The target is a bacterial NrdH-redoxin: MADTRLVIYSTPTCPYCKRAKEYLFRKGIPYAEHNVAADRDAAREMVKKSGQLSVPVITIDDKVIVGFNQTQLDRLLSTPRRALEPGAPSSGPGNNNRGLI

The starting binder is an antibody Fv: VH: QVQLVQSGAEVKKPGASVKLSCKASGYTFTDHHIHWVRQAPGQSLEWLGWILPSDGNTQYSQKFQDRVTITRDTSARTSYMELSSLRSGDTAVYFCARPGDHMYSQPLQYWGKGTLVTVSS VL: DIQMTQSPDSLAVSLGERATINCKSSQSVYNYLALKYLLAWYQQKPGQPPKVLIYWASTRLSGVPDRFSASGSGTDFTLTISSLQAADVAVYYCHQSAFFPPTFGQGTKVEIK

A model of the two together, with the target as the first chain:
Amino acid sequence: MADTRLVIYSTPTCPYCKRAKEYLFRKGIPYAEHNVAADRDAAREMVKKSGQLSVPVITIDDKVIVGFNQTQLDRLLSTPRRALEPGAPSSGPGNNNRGLI
Amino acid sequence: QVQLVQSGAEVKKPGASVKLSCKASGYTFTDHHIHWVRQAPGQSLEWLGWILPSDGNTQYSQKFQDRVTITRDTSARTSYMELSSLRSGDTAVYFCARPGDHMYSQPLQYWGKGTLVTVSS
Amino acid sequence: DIQMTQSPDSLAVSLGERATINCKSSQSVYNYLALKYLLAWYQQKPGQPPKVLIYWASTRLSGVPDRFSASGSGTDFTLTISSLQAADVAVYYCHQSAFFPPTFGQGTKVEIK
């Protein structure tokens, strides 16, 4: 693949980041990782996209997910990029995220 | 010089919706998140959600996610907050606020004057 | 969600005396990117929006009088007004932005005794 769909902004010592990466590994989902403790440009990018300093921040294409929310990740990774089918259960927020700053 | 100018007071009946506006000036509108925070009479501040105007991405408080919608119009440099299915407990002053310029400080430094929404039968 | 618990709920202090407000978070609000506690103090007077006094647990915002100071670490934080003035009658809130969602304390009302 030319580029991965999923980017994780993390630090080495973050427990939720470890859990997020373990989840992605179990699911076989490829991802790019930015260590925001060591990479100042990645930290700036994370804050611009998410409005916060806390890790993890996960992006899937244009959508920004704050924190590790396995239910939200399951839905986003199982659903085609198209809008949800009519009558789909409310799965929570996060389908409007974009990182254009 | 940063200013957030909010729309005027609203009186609504239970079950109605309200849409409030927050017009920003004195900075590049698309560069900073806008937060919405409310305060019921005599109560603490309650965070509702935020929006990034450049891409329209939002995050909502879990308590309000079923009833609140935050939007923006970039050409008008305005954010909107709509709250549906109003009830008497939604009577409050609704603020919009913006973080300070310092990327790592994160306090809500700039506030609108607030909009009183009264929900009564 | 991170709970922010202030004490006391209200405080009456004589003019010129010290006022002390405590805030306890349900977990540490330290941020390893900023290397700071993402803990702020706000002042709110009747009919006005909140005003930031302190951020990073102890850093005074420009323009805030130096009678306001703050300290703390871990989960325990303190705002101090070294010599209370009439203009300091307000409700004070602590606020954390280290974890989503950002949360406020319940407030502490400061009055003149």

The site runs from a target helix bearing V47, K48 and K49, through a loop containing G51 to S54, to a strand spanning K63 to V66. At the start, heavy Y104 and Q106 join light N31, L33 and L38 around target L53, while heavy Q59 and light F100 rest against target V66. Numbering is sequential along each chain. Nothing here is measured in an experiment; structures and binding outcomes alike are computed predictions. Each design is compared with its parent, the best design so far.

If the starting parent acquires heavy L52N, which way does binding move? Upward, and by a lot, in the prediction. The leucine in CDR-H2 only grazes target K48 and K49, whereas asparagine hydrogen-bonds to the backbone of both, and the binder shifts its position. A small amide plausibly suits the exposed backbone near a helix end, where a leucine side chain can form no hydrogen bond. This design becomes the parent.

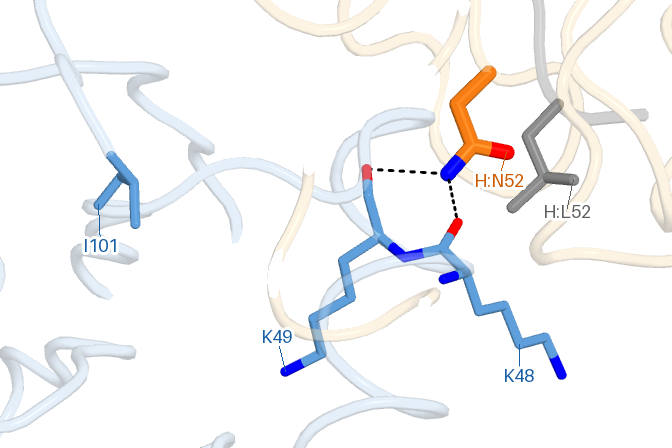
Heavy L52N is shown with the old side chain in gray, the new one in orange, and target K48, K49 and I101 in blue. Each close-up shows one of several predicted models, with close polar atoms joined by dashes; the text follows the consensus of the predictions, so the two can differ.

Suppose someone claims that heavy Y104Q with light Y30D and L33T makes a better binder. Do you agree? The prediction disagrees: it binds far worse. In the parent, heavy Y104 lies against target L53, light L33 against target V36 and A43, and light Y30 brushes target I101. The new design cannot be placed reliably on the target. Polar replacements probably cover these nonpolar residues poorly, though no single change can be blamed.

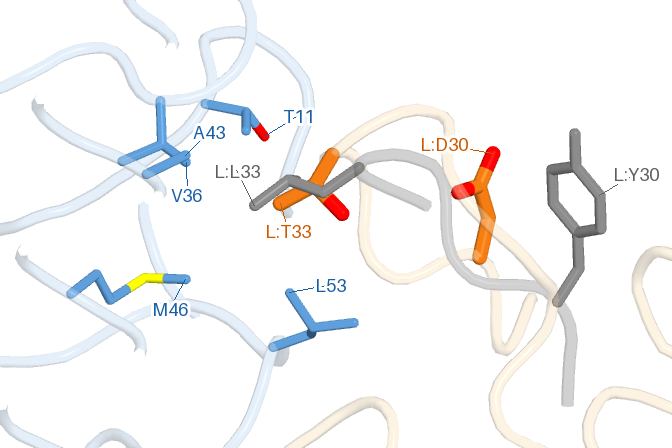
Light L33T and Y30D are shown with target T11, V36, A43, M46 and L53.

Should the combination of heavy G56F, heavy Y104Q and light L38M be avoided? Yes, predicted binding drops sharply. Heavy Y104 and light L38 both touch target L53 in the parent, and heavy G56 skims target P89. No dependable complex emerges, so we can only infer that disturbing two neighbours of target L53, or forcing a ring into a glycine's place, is costly.

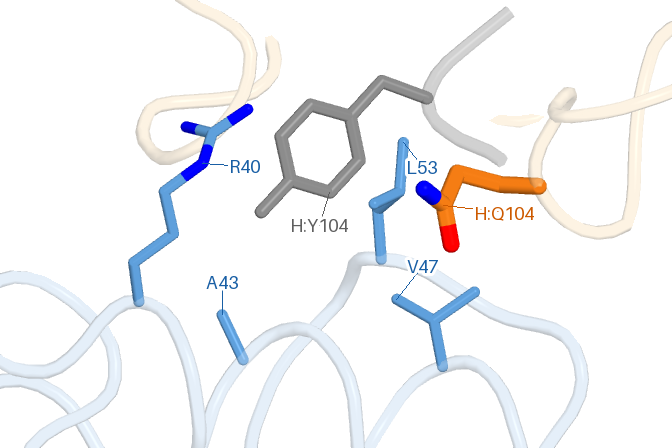
Heavy Y104Q is laid onto the parent's pose beside target R40, A43, V47 and L53.

Can you tell me whether heavy Y104W with light Y32P and F100L loses or gains affinity? It is predicted to lose. Tryptophan keeps the contact with target L53, the proline finds target I101, and light L33 picks up target A37. But leucine at light 100 holds target V66 without reaching N97 as phenylalanine does, and heavy Q59 slips off V66. Thinner packing there may outweigh the additions.

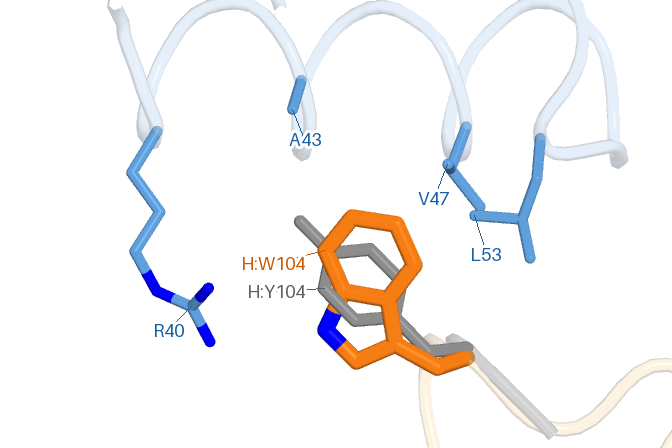
Heavy Y104W is shown with target R40, A43, V47 and L53.

Would heavy Q59R with light F99L help or hurt the interaction? Hurt, and badly, as modelled. Arginine still leans on target V66 but lacks glutamine's hydrogen bond to the target V64 backbone, and light 99 lets go of target L100. The binder moves, gaining contacts with target A37 and A43 while heavy N57 loses its own bond to V64 and light F100 leaves V66. A loosened hold on the strand is a likely cause.

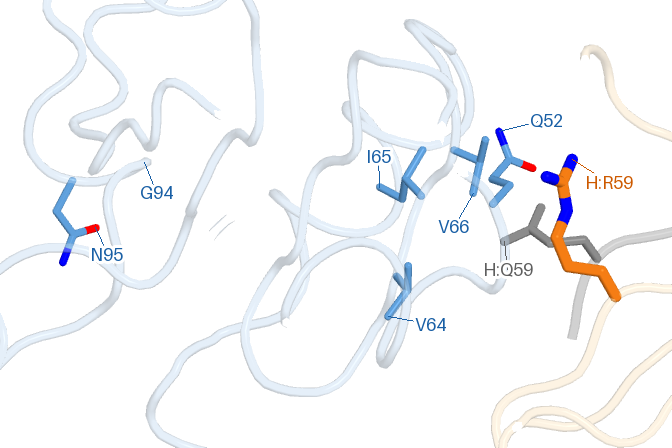
Heavy Q59R is shown with target Q52, V64, I65, V66, G94 and N95.

Imagine the parent takes on heavy N52L and Y104L. Where does binding go? Downward, by the prediction. Leucine at heavy 104 keeps target L53 and adds V47, but restoring leucine at heavy 52 removes the bonds to target K48 and K49. As the binder resettles, heavy H33 loses its packing with target S50, and heavy N57 loses its bond to target D62 and its packing with V64. The reversion is the natural suspect, given what asparagine achieves on its own.

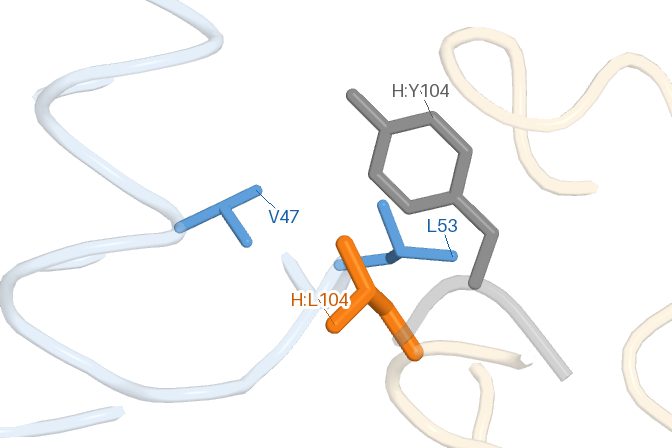
Heavy Y104L is shown near target V47 and L53, with the parent laid onto the new pose.

Would you agree that heavy N57T with Q106G improves on the parent? The computed result says no; it binds far worse. Heavy N57 bonds to the backbone of target D62 and V64 and lies along K63 and V64, while heavy Q106 touches target L53. The new arrangement is too uncertain to read. Threonine may be unable to reproduce the amide's bonds, and glycine leaves no side chain for packing.

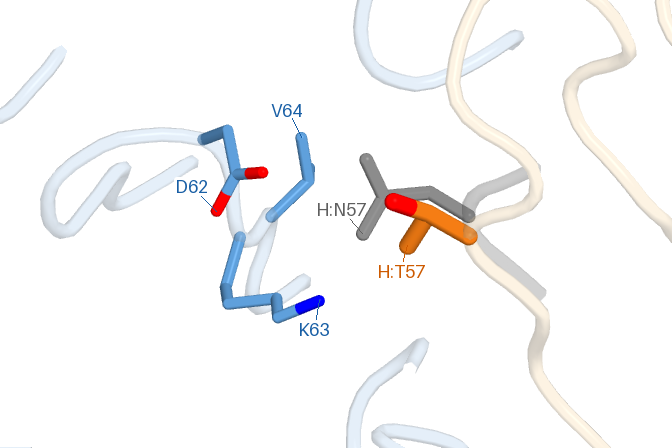
Heavy N57T is laid onto the parent's pose beside target D62, K63 and V64.

Is light Y32R with L33N a pair to avoid? Yes, expected binding falls steeply, and no clear placement remains. Within CDR-L1, Y32 has no consistent partner in the parent, but L33 covers target V36 and A43. This is the second design with a polar residue at light 33 to fare badly, which suggests a need for hydrophobic bulk, although neither isolates that change.

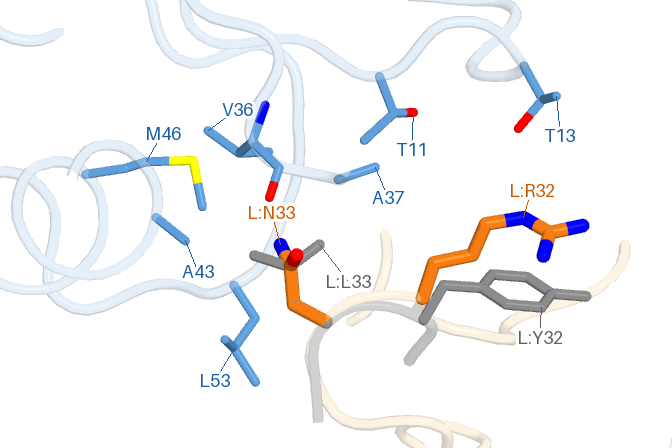
Light L33N and Y32R are shown with target T11, T13, V36, A37, A43, M46 and L53.

Does light F100H, all alone, gain or lose affinity? It loses predicted affinity. Histidine at this CDR-L3 position touches target V66 and N97 just as phenylalanine does, and heavy W50 even adds a contact with target S50. The contacts therefore do not explain the loss. Perhaps a smaller, more polar ring is a poorer companion for valine.

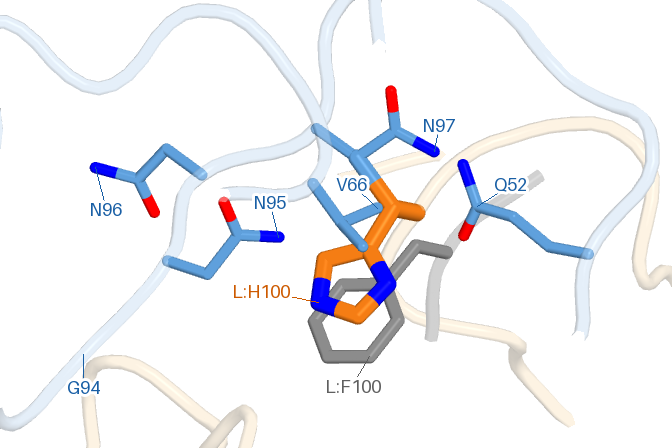
Light F100H is shown with target Q52, V66, G94, N95, N96 and N97.

And would light F100L alone help or hurt? Hurt, according to the prediction. Leucine retains target V66 but gives up N97, the binder shifts, and heavy Q59 parts from V66. The same contacts disappear in the earlier triple containing this change, so it could account for that setback. With both histidine and leucine falling short, the position seems to prefer a side chain that is at once aromatic and nonpolar.

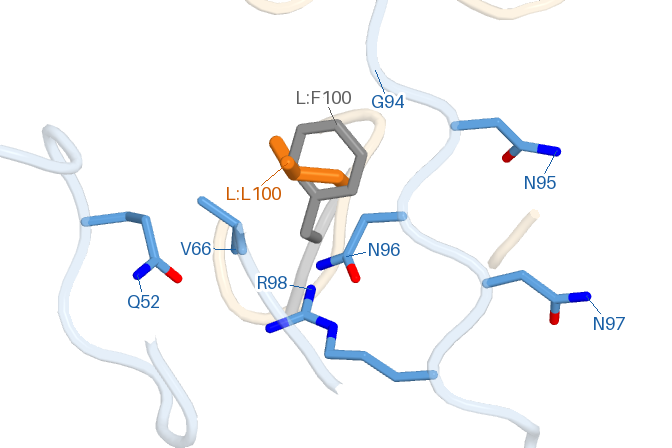
Light F100L is shown with target Q52, V66, G94, N95, N96, N97 and R98.

Give the parent heavy M103Y, heavy Y104E and light N31F, and which direction does binding take? Far downward, as computed, with no trustworthy structure of the complex. In the parent, heavy M103 rests on target R44 and V47, heavy Y104 on target L53, and light N31 both touches L53 and bonds to its backbone. A phenylalanine side chain cannot make that bond, glutamate brings charge to a greasy spot, and tyrosine is bulkier than methionine. Any of these could contribute.

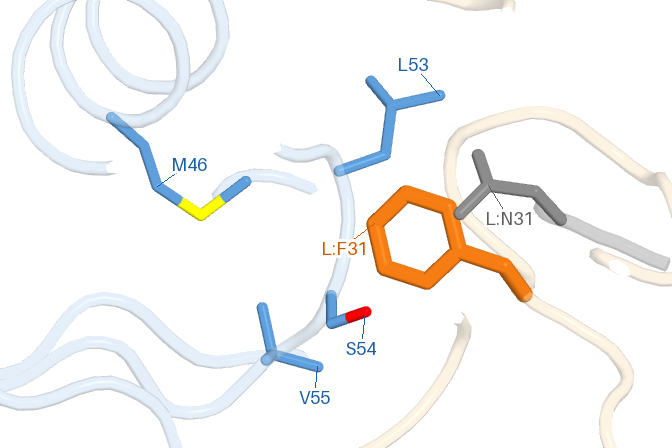
Light N31F is shown with target M46, L53, S54 and V55.

Say I claim that heavy D55F with light A34G and F99L beats the parent. Agree or disagree? Disagree; it is predicted to bind far worse, and where it sits is unresolved. In the parent, heavy D55 only brushes target D62 and V64, light A34 grazes target L53, and light F99 meets target L100. These modest contacts explain little, so altered loop shape may be involved.

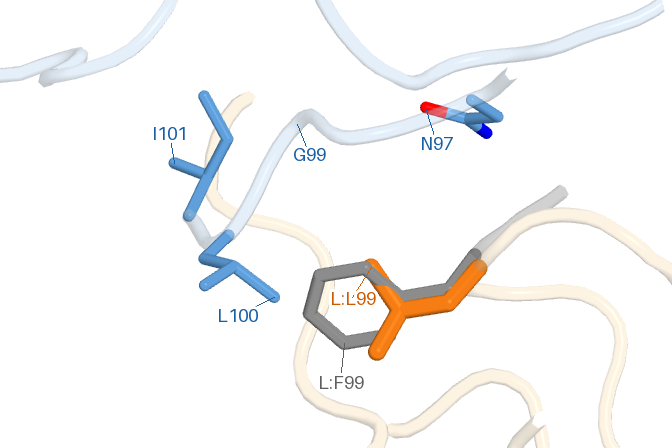
Light F99L is laid onto the parent's pose beside target N97, G99, L100 and I101.

Should we avoid light V29L with F99N? No, it boosts predicted binding. Light 29 has no lasting target contact before or after. Light 99 trades its packing against target L100 for a glancing touch on S54, and the binder repositions. The contacts offer no clear reason for the gain, which might come from how the light loops settle. Both changes pass into the new parent.

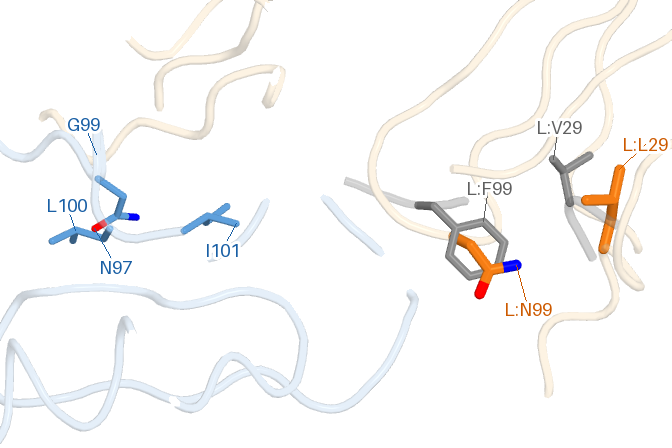
Light F99N and V29L are shown with target N97, G99, L100 and I101.

Could you say whether heavy N52Q with light A98L and N99L loses or gains affinity? It loses a great deal in the prediction, and cannot be positioned with confidence. The parent bonds to the backbone of target K48 and K49 through heavy N52, and to target S54 through the backbone of light A98, with light N99 close by. Glutamine may be too long for the first arrangement, and two leucines may crowd the second.

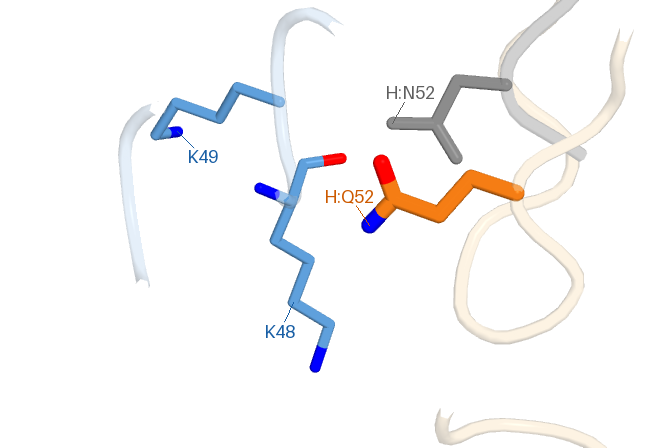
Heavy N52Q is shown with target K48 and K49.

Would heavy P99L, G100N and H102N together help or hurt? Help, as modelled. None of these CDR-H3 positions steadily touches the target beforehand, and afterward only the leucine grazes target G51. Elsewhere, heavy H33 switches its hydrogen bond from the backbone of target G51 to that of S50, heavy W50 meets target Q52, and heavy Q59 bonds to the target V66 backbone. Heavy N52 loses its bond to target K48, and heavy M103 leaves target R44. The benefit looks indirect, perhaps through a reshaped loop, and all three changes join the parent.

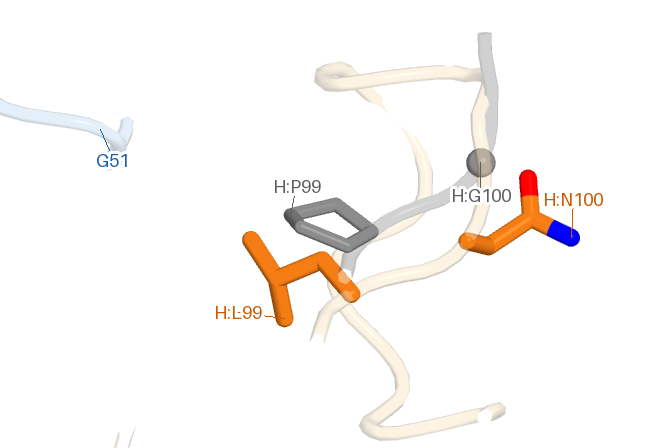
Heavy P99L and G100N are shown with target G51.

If this parent acquires heavy N52M, N57Y and Y104W, where does binding move? Sharply downward, by the prediction, leaving no reliable view of the new contacts. In the parent, heavy N52 now only skims target K48 and K49, heavy Y104 still touches target L53, and heavy N57 still bonds to the backbone of target D62 and V64. Replacing that last amide with a large ring is a plausible cause, though the three effects cannot be separated.

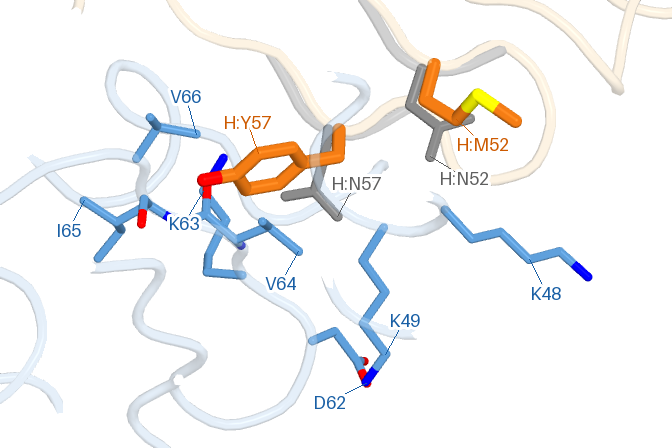
Heavy N57Y and N52M are laid onto the parent's pose beside target K48, K49 and D62 through V66.

The best design overall carries heavy L52N, P99L, G100N and H102N with light V29L and F99N. It is predicted to bind far better than the start, with moderate confidence in its modelled interface.

Its sequence is: VH: QVQLVQSGAEVKKPGASVKLSCKASGYTFTDHHIHWVRQAPGQSLEWLGWINPSDGNTQYSQKFQDRVTITRDTSARTSYMELSSLRSGDTAVYFCARLNDNMYSQPLQYWGKGTLVTVSS VL: DIQMTQSPDSLAVSLGERATINCKSSQSLYNYLALKYLLAWYQQKPGQPPKVLIYWASTRLSGVPDRFSASGSGTDFTLTISSLQAADVAVYYCHQSANFPPTFGQGTKVEIK

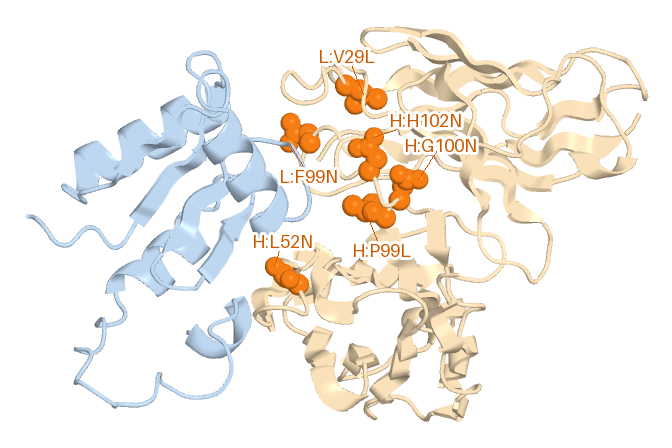
The whole final complex is shown with the target in pale blue, the binder in pale orange, and side chains that differ from the start as orange spheres.

So what does this target want from a binder? The predictions favor amide side chains facing its exposed backbone: heavy N57 and Q59 along target D62 to V66, and light N31 at target L53. They also favor asparagine over leucine at heavy 52, the only gain traced to a single change, even though its bonds fade in the final design. Heavy H33 and Q106 add backbone bonds at target S50 and G51, and heavy framework residues Y60, Q65 and V68 meet target R98.

Around those bonds, the predictions favor hydrophobic cover: heavy Y104 and light L33 and L38 around target L53, heavy M103 on target V47, and phenylalanine at light 100 on target V66. They argue directly against histidine or leucine at light 100. More tentatively, since the evidence comes from combined changes, they discourage polar replacements at light 33 or heavy 104, leucine at light 99, and giving up the amides that bond to the target's backbone.